# Substitutions in a nanobody against an Akkermansia PDZ domain-containing protein

The target was a PDZ domain-containing protein from Akkermansia.

Target sequence, possibly a single domain of the protein: MPEDLGRALVIVKVQKDGPCSSAGILPGDVLLMAGGNKVDGVEKLERLLPSSGKLTVTVRRNQENRKVDLQF

Starting nanobody, numbered sequentially rather than by an antibody scheme: QLQLVESGGGLVQAGGSLRLSCTASGRTYNMGWFRQGPGKEREFVALISWSGGDTYYADSVKGRFTISRDNAKNTLYLQMNSLKSEDTAVYYCAAERKGHYYIAAFDYWGKGTRVTVSS

The predicted pose of the binder on its target:
Amino acid sequence: MPEDLGRALVIVKVQKDGPCSSAGILPGDVLLMAGGNKVDGVEKLERLLPSSGKLTVTVRRNQENRKVDLQF
Amino acid sequence: QLQLVESGGGLVQAGGSLRLSCTASGRTYNMGWFRQGPGKEREFVALISWSGGDTYYADSVKGRFTISRDNAKNTLYLQMNSLKSEDTAVYYCAAERKGHYYIAAFDYWGKGTRVTVSS
């Protein structure tokens, strides 16, 4: 029986010259954590985004978790 | 409720090819394939935008796998060529609940189809 896989947030596009691009985020990255919080939805992610300053996110790429800092 | 049903898995020798299909019961947006190998966490394989114009692949499959979709048939495909033993996994079709431009929120999953690549 397949397991219940839950929700996955996957980066589709990265805005040129934005915080994600500058931090090396790529399409296909699976977003796991932001600001120490598990991110299970786009609306929750939007609430965690700062107007300025640093946000630490964890993405998974090529079977490895990567912590990167986004600068706003 | 959106339902996703995968098919096309099986046993294949290394170097061989398989084509996976996933039929959705209704309207979908961004879609993708994930896989889970023995003793491993689920990993991203490929993603295609709802228009079909944007595709992205994990590095481990790039150049060997091709994702495509036929929106008239509500069907997602994964053509897998030059298969390797490390491609052995259960492959899951995923679809998002709402259309998003920058990030896909995959809420809907199929039960998976097993691919075994013998050396």

Every structure and every change in binding described here came from computation, and none was checked by experiment.

Design 1. The starting nanobody received two substitutions, Y to S at position 102 and D to E at position 107, and predicted binding was essentially unchanged. S102 kept the backbone hydrogen bonds to target V12 and K13 but lost the tyrosine's packing against K13. E107 reproduced the aspartate's packing and salt bridge with target R7, while binder D54 lost its salt bridge to target K13. The starting nanobody remained the incumbent, the best design so far and the parent of the next.

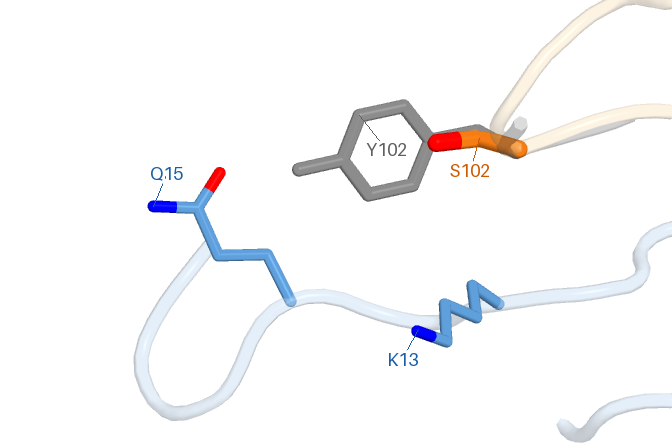
Y to S at position 102, with the old side chain in gray, the new one in orange, and target K13 and Q15 in blue. The close-ups each come from a single predicted structure, whose polar contacts are dashed; the text counts only contacts that most of the models share.

Design 2. Y to E at position 101 and F to I at position 106 were together computed to be neutral. E101 added a salt bridge to target K13, but binder D54 lost its own, so one charge pair may simply have replaced another. I106 kept the backbone hydrogen bond to target A8 and shifted its packing from target V10 to A8. Binder L47 also lost touch with that valine. Neither substitution was kept.

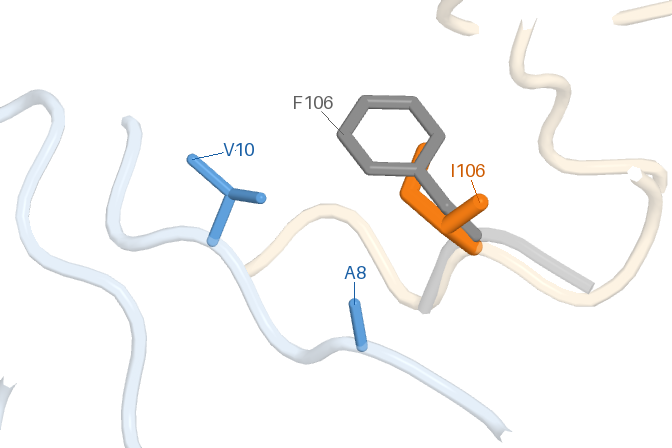
F to I at position 106, beside target A8 and V10.

Design 3. I to E at position 103 and F to D at position 106 gave a large predicted loss. In the incumbent, I103 lay against target L9 and I11, and F106 against target V10. The variant could not be placed reliably, so its contacts were unknown. Putting carboxylates against hydrocarbon side chains probably cost them their water without offering a partner in return.

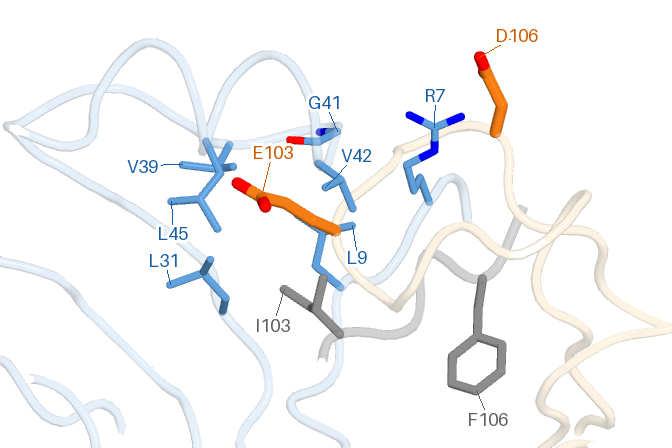
I to E at position 103 and F to D at position 106, overlaid on the incumbent's pose near target R7, L9, V42 and L45.

Design 4. Y to Q at position 102 and A to D at position 104 were predicted to weaken binding greatly. The original residues had paired backbone to backbone with the target, Y102 with its V12 and K13, and A104 with its V10. No trustworthy binding geometry emerged for the variant. A charge in this closely paired stretch was a plausible cause, though the glutamine could have contributed.

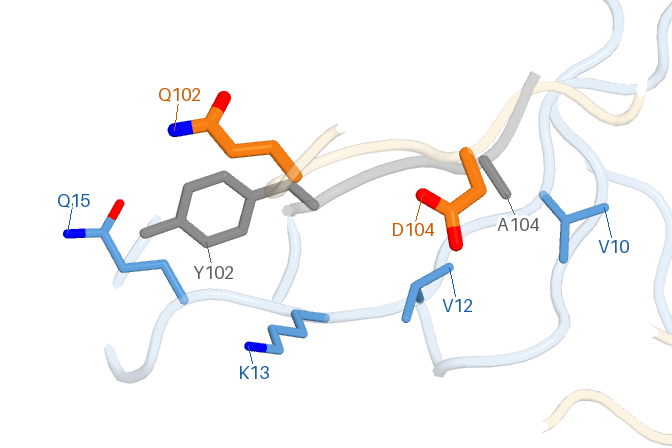
Y to Q at position 102 and A to D at position 104, with target V10, V12, K13 and Q15.

Design 5. With H to L at position 100 and I to M at position 103, the modelled interaction got weaker. L100 rested on target V42 as the histidine had. M103 kept contact with target I11 and reached target L45, but gave up target L9. The flexible methionine may have fitted this hydrophobic patch less well than isoleucine, and the incumbent stayed.

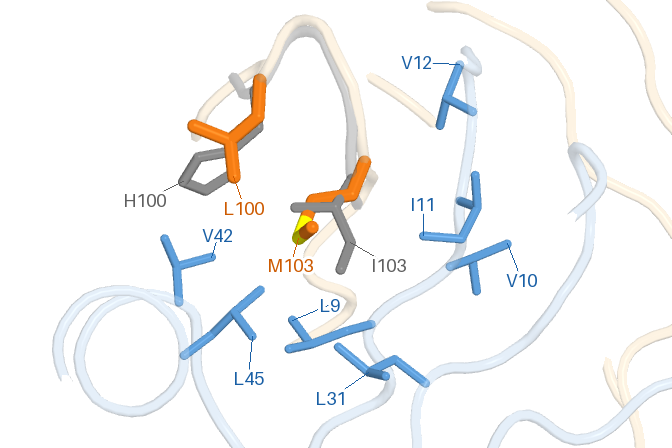
H to L at position 100 and I to M at position 103, near target L9, I11, V42 and L45.

Design 6. N to Y at position 30 and Y to E at position 101 produced a predicted gain. The asparagine had only grazed target V12, whereas the tyrosine packed against it. Position 101 exchanged packing on target K13 for a salt bridge, and binder D54 again lost its bridge to that lysine. Since E101 had also appeared in a neutral pair, Y30 seemed the likelier contributor, but neither was tested alone. Both were carried into the new incumbent.

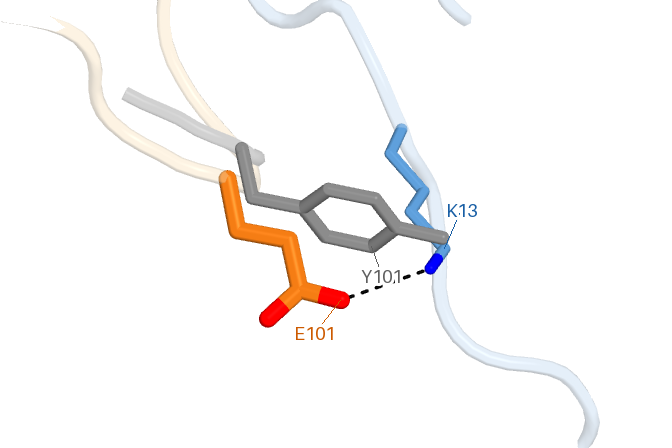
Y to E at position 101, beside target K13.

Design 7. H to F at position 100 and F to D at position 106 were computed to be highly unfavorable. In the incumbent, H100 touched target V42, and F106 covered target A8 and V10. The variant's placement was too uncertain for its contacts to be read. Aspartate at 106 had again accompanied a large loss, suggesting that this nonpolar surface tolerated charge poorly.

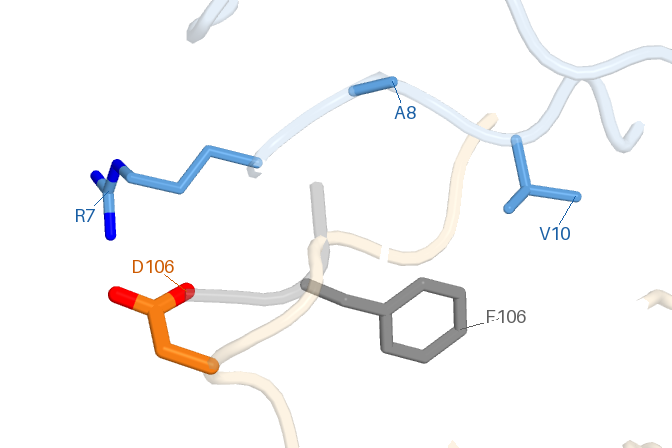
F to D at position 106, with target R7, A8 and V10.

Design 8. Y to Q at position 56 and F to Y at position 106 made a design that was inferior by the score. Y106 preserved the phenylalanine's contacts. Q56 still touched target P27, but lost both the packing on target V12 and the hydrogen bond to its backbone. Binder E101 also lost its salt bridge to target K13. The contacts pointed more toward position 56 than 106.

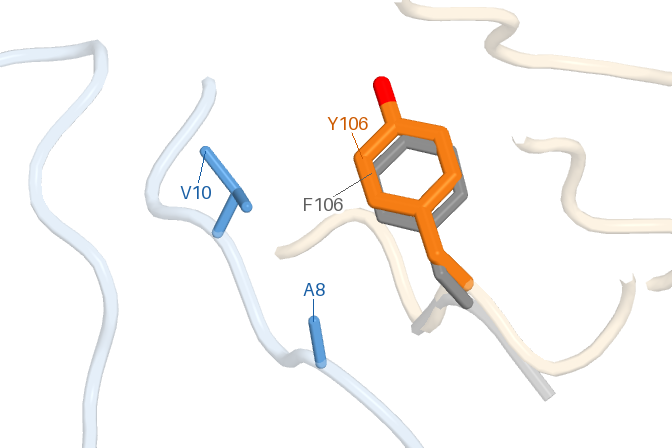
F to Y at position 106, next to target A8 and V10.

Design 9. Y to L at position 30 and I to V at position 103 led to a large predicted loss. L30 scarcely reached target V12, on which the tyrosine had rested. V103 retained target L9 but lost the incumbent's contacts with target I11 and V42, and binder F106 stopped packing against target A8. Both replacements were hydrophobic but smaller, so they probably lacked the reach these sites required.

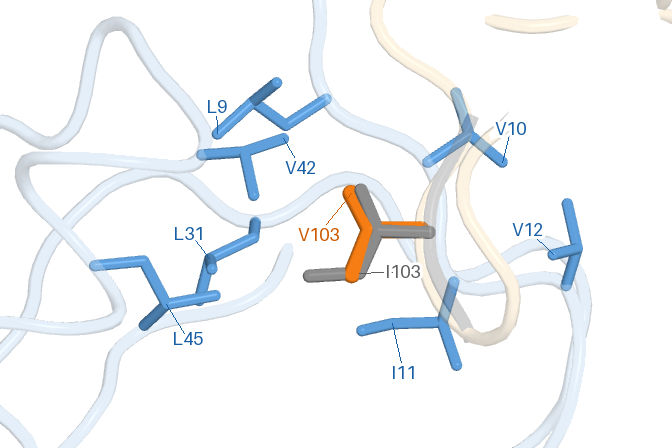
I to V at position 103, among target L9, I11, V42 and L45.

Design 10. After E to H at position 101 and A to M at position 104, the modelled interaction got much weaker. H101 only brushed target K13, and the salt bridge was gone. M104 kept the backbone hydrogen bond to target V10 and added packing on target V12, while binder F106 lost its packing on target A8. The missing charge, the added bulk or both could have been responsible.

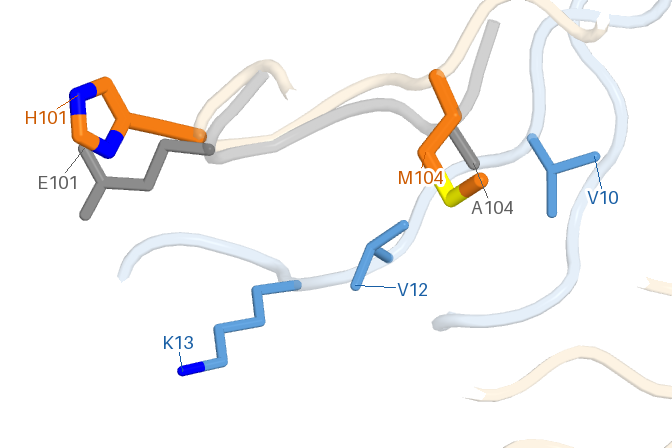
E to H at position 101 and A to M at position 104, with target V10, V12 and K13.

Design 11. Y to V at position 56 and A to M at position 104 were computed to be strongly unfavorable. V56 kept target P27 but lost the hydrogen bond and packing at target V12, which M104 again touched. Binder A105 gained contact with target R7, but the E101 salt bridge disappeared, as did the packing of binder D59 on target N62 and binder F106 on target A8. Such scattered changes suggested that the nanobody sat differently on the target.

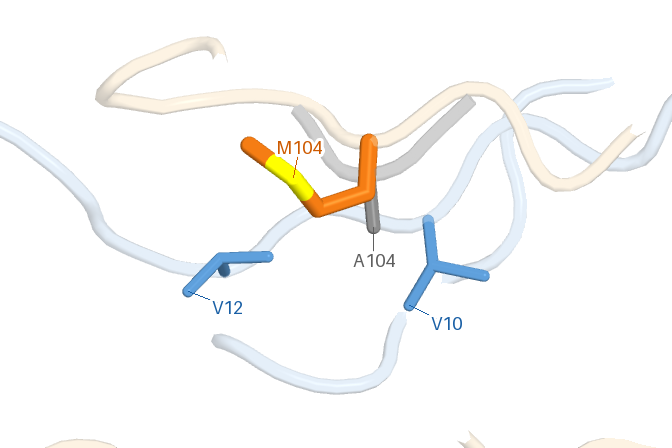
A to M at position 104, beside target V10 and V12.

Design 12. Y to A at position 102 and I to L at position 103 were predicted to weaken binding. A102 retained the backbone hydrogen bonds but no longer packed against target K13. Where isoleucine had settled against target L9, I11 and V42, leucine made only glancing contacts, and new packing of binder W109 on target G6 did not compensate. Because the two residues are isomers, the position of the branch appeared to matter.

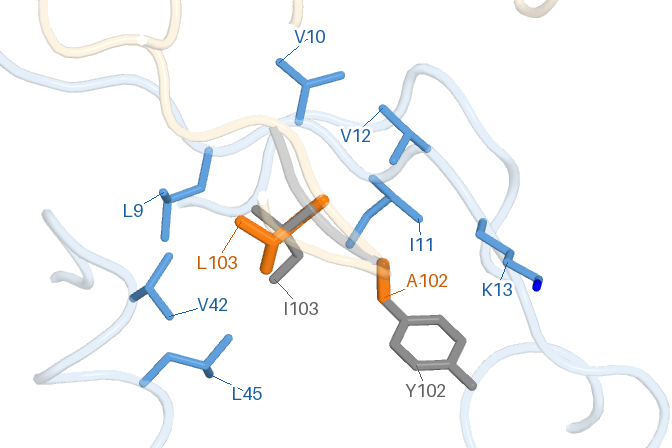
Y to A at position 102 and I to L at position 103, near target L9, I11, K13 and V42.

Design 13. A to G at position 104 and Y to N at position 108 left the design far inferior by the score. Position 108 had no lasting contact with the target before or after, and G104 kept the backbone hydrogen bond to target V10. Elsewhere, binder I103 gained target L45, but binder L47 parted from target V10 and binder Y56 from target V12. Glycine may have loosened the loop, though contacts at the substituted positions did not explain the result.

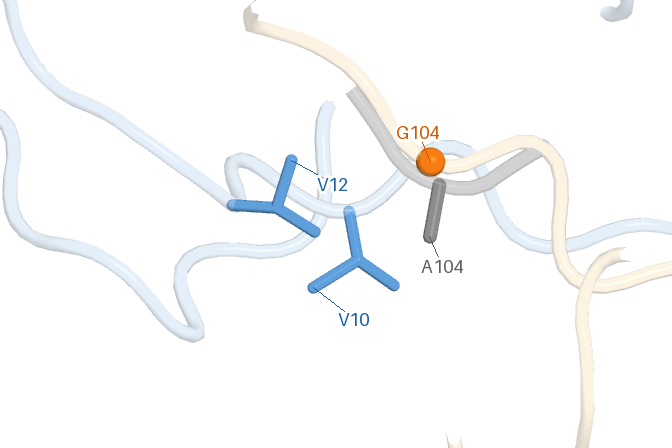
A to G at position 104, with target V10 and V12.

Design 14. I to W at position 103 and A to V at position 105 brought a predicted loss. V105 packed against target R7, L9 and V42, where alanine had hardly engaged the target. W103 kept target L9 and V42 but traded target I11 for L45. A poor fit of the broad indole ring may have outweighed any benefit from the valine.

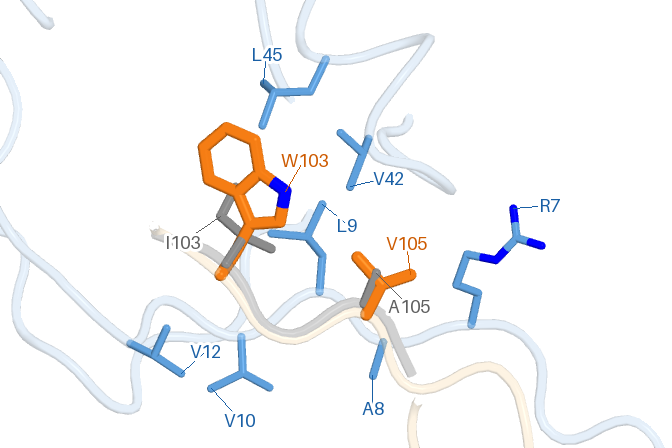
I to W at position 103 and A to V at position 105, among target R7, L9, V42 and L45.

Design 15. Y to W at position 56 and Y to S at position 102 were computed to be unfavorable. W56 kept the hydrogen bond to the backbone of target V12 and the packing on target V12 and P27. S102 lost its packing on target K13, but it had done so in design 1 without a net penalty. The contacts therefore left this result largely unexplained.

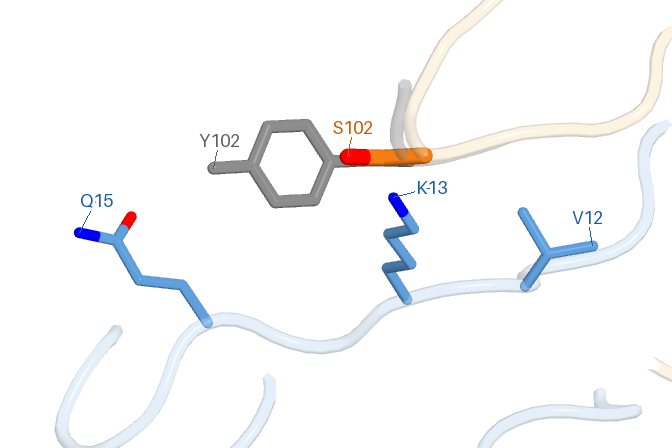
Y to S at position 102, near target V12, K13 and Q15.

Design 16. I to N at position 103 and A to G at position 104 were predicted to weaken binding sharply. N103 merely skimmed the hydrophobic patch around target L9, I11 and V42, while G104 retained the backbone hydrogen bond to target V10. Lost nonpolar packing and a more flexible backbone were both plausible causes. Design 6 remained the incumbent.

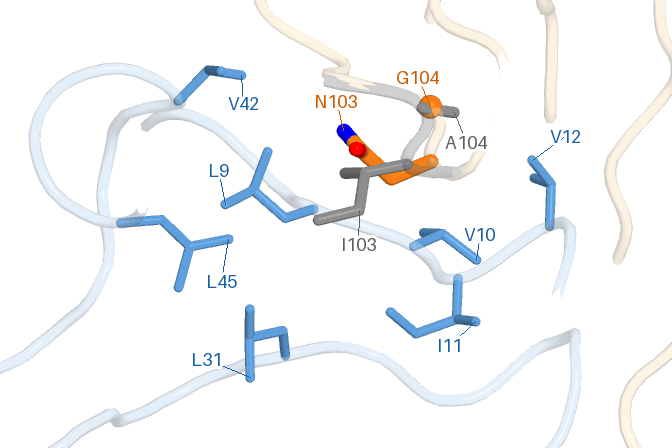
I to N at position 103 and A to G at position 104, with target L9, V10, I11 and V42.

Design 17. With K to T at position 98 and F to L at position 106, the modelled interaction got stronger. Neither residue at 98 made a persistent contact with the target. L106 kept the backbone hydrogen bond and packing at target A8 but released target V10. Binder F34 gained contact with target V30, and binder L47 lost target V12. The smaller leucine may have let its neighbors settle differently, though an indirect effect of removing the lysine was also possible. Both substitutions joined the incumbent.

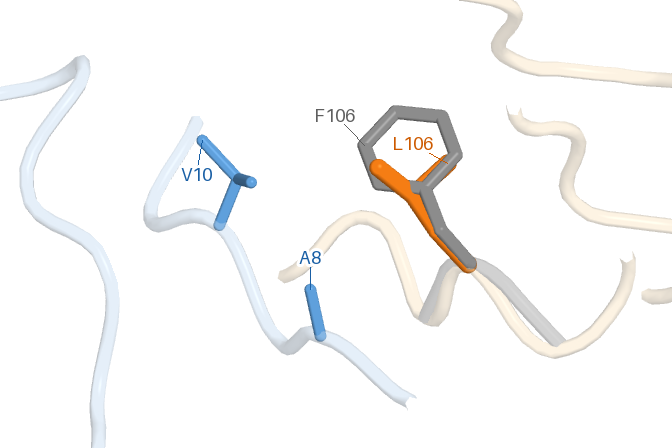
F to L at position 106, beside target A8 and V10.

Design 18. Y to I at position 29 and A to Q at position 105 were predicted to strengthen binding. Position 29 had no consistent target contact in either form. Unlike the small alanine, Q105 packed against target R7 and V42 and hydrogen-bonded to the backbone of V42, while binder E41 lost its packing on target R60. Glutamine's length and polar tip offered a likely explanation, although its effect was not isolated. Both substitutions were kept.

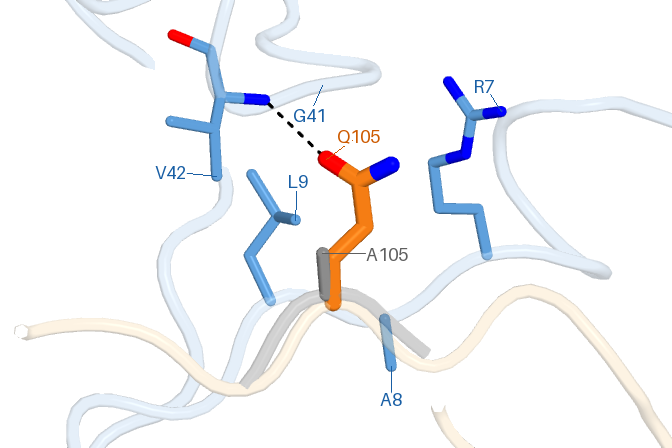
A to Q at position 105, near target R7, L9 and V42.

Design 18 was the best overall, far superior to the start by the score and with a confidently predicted interface. It carried I29, Y30, T98, E101, Q105 and L106.

Final sequence: QLQLVESGGGLVQAGGSLRLSCTASGRTIYMGWFRQGPGKEREFVALISWSGGDTYYADSVKGRFTISRDNAKNTLYLQMNSLKSEDTAVYYCAAERTGHEYIAQLDYWGKGTRVTVSS

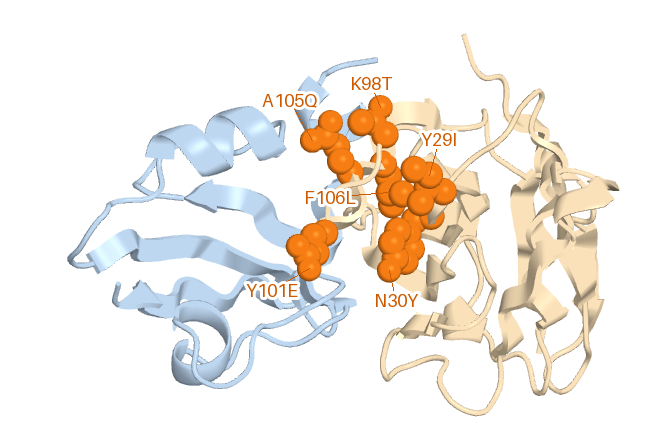
The whole final complex, with the target in pale blue, the binder in pale orange and the side chains that differ from the start as orange spheres.

The predictions favored a binder loop that ran along the target's backbone, with binder positions 102, 104 and 106 hydrogen-bonded to the stretch from target A8 to K13. Because substitutions came in pairs, the preferences at single positions were inferences. The clearest were isoleucine at 103, fitted against target L9, I11 and V42, and alanine at 104. Every design that replaced either was computed to be unfavorable. Position 106 suited a hydrophobic residue, with leucine in the best design, and 105 suited a glutamine able to reach the backbone of target V42. Position 102 appeared to act mainly through its backbone, though no design that replaced its tyrosine improved.

The predictions also favored tyrosines at binder positions 30 and 56 against target V12, and accommodated glutamate at 101 beside target K13. Further contacts came from binder F34, F44, L47 and W109 on the nonpolar surface around target A8 and V10. Acidic residues at binder positions 41 and 107 formed salt bridges with target R60 and R7, respectively.

On this evidence, the choices to avoid were acidic residues at 103, 104 or 106, glycine or a bulky side chain at 104, and replacement of the tyrosine at 56. At 103, even other hydrophobic residues accompanied predicted losses, so this target appeared to select for side-chain shape as well as nonpolar character.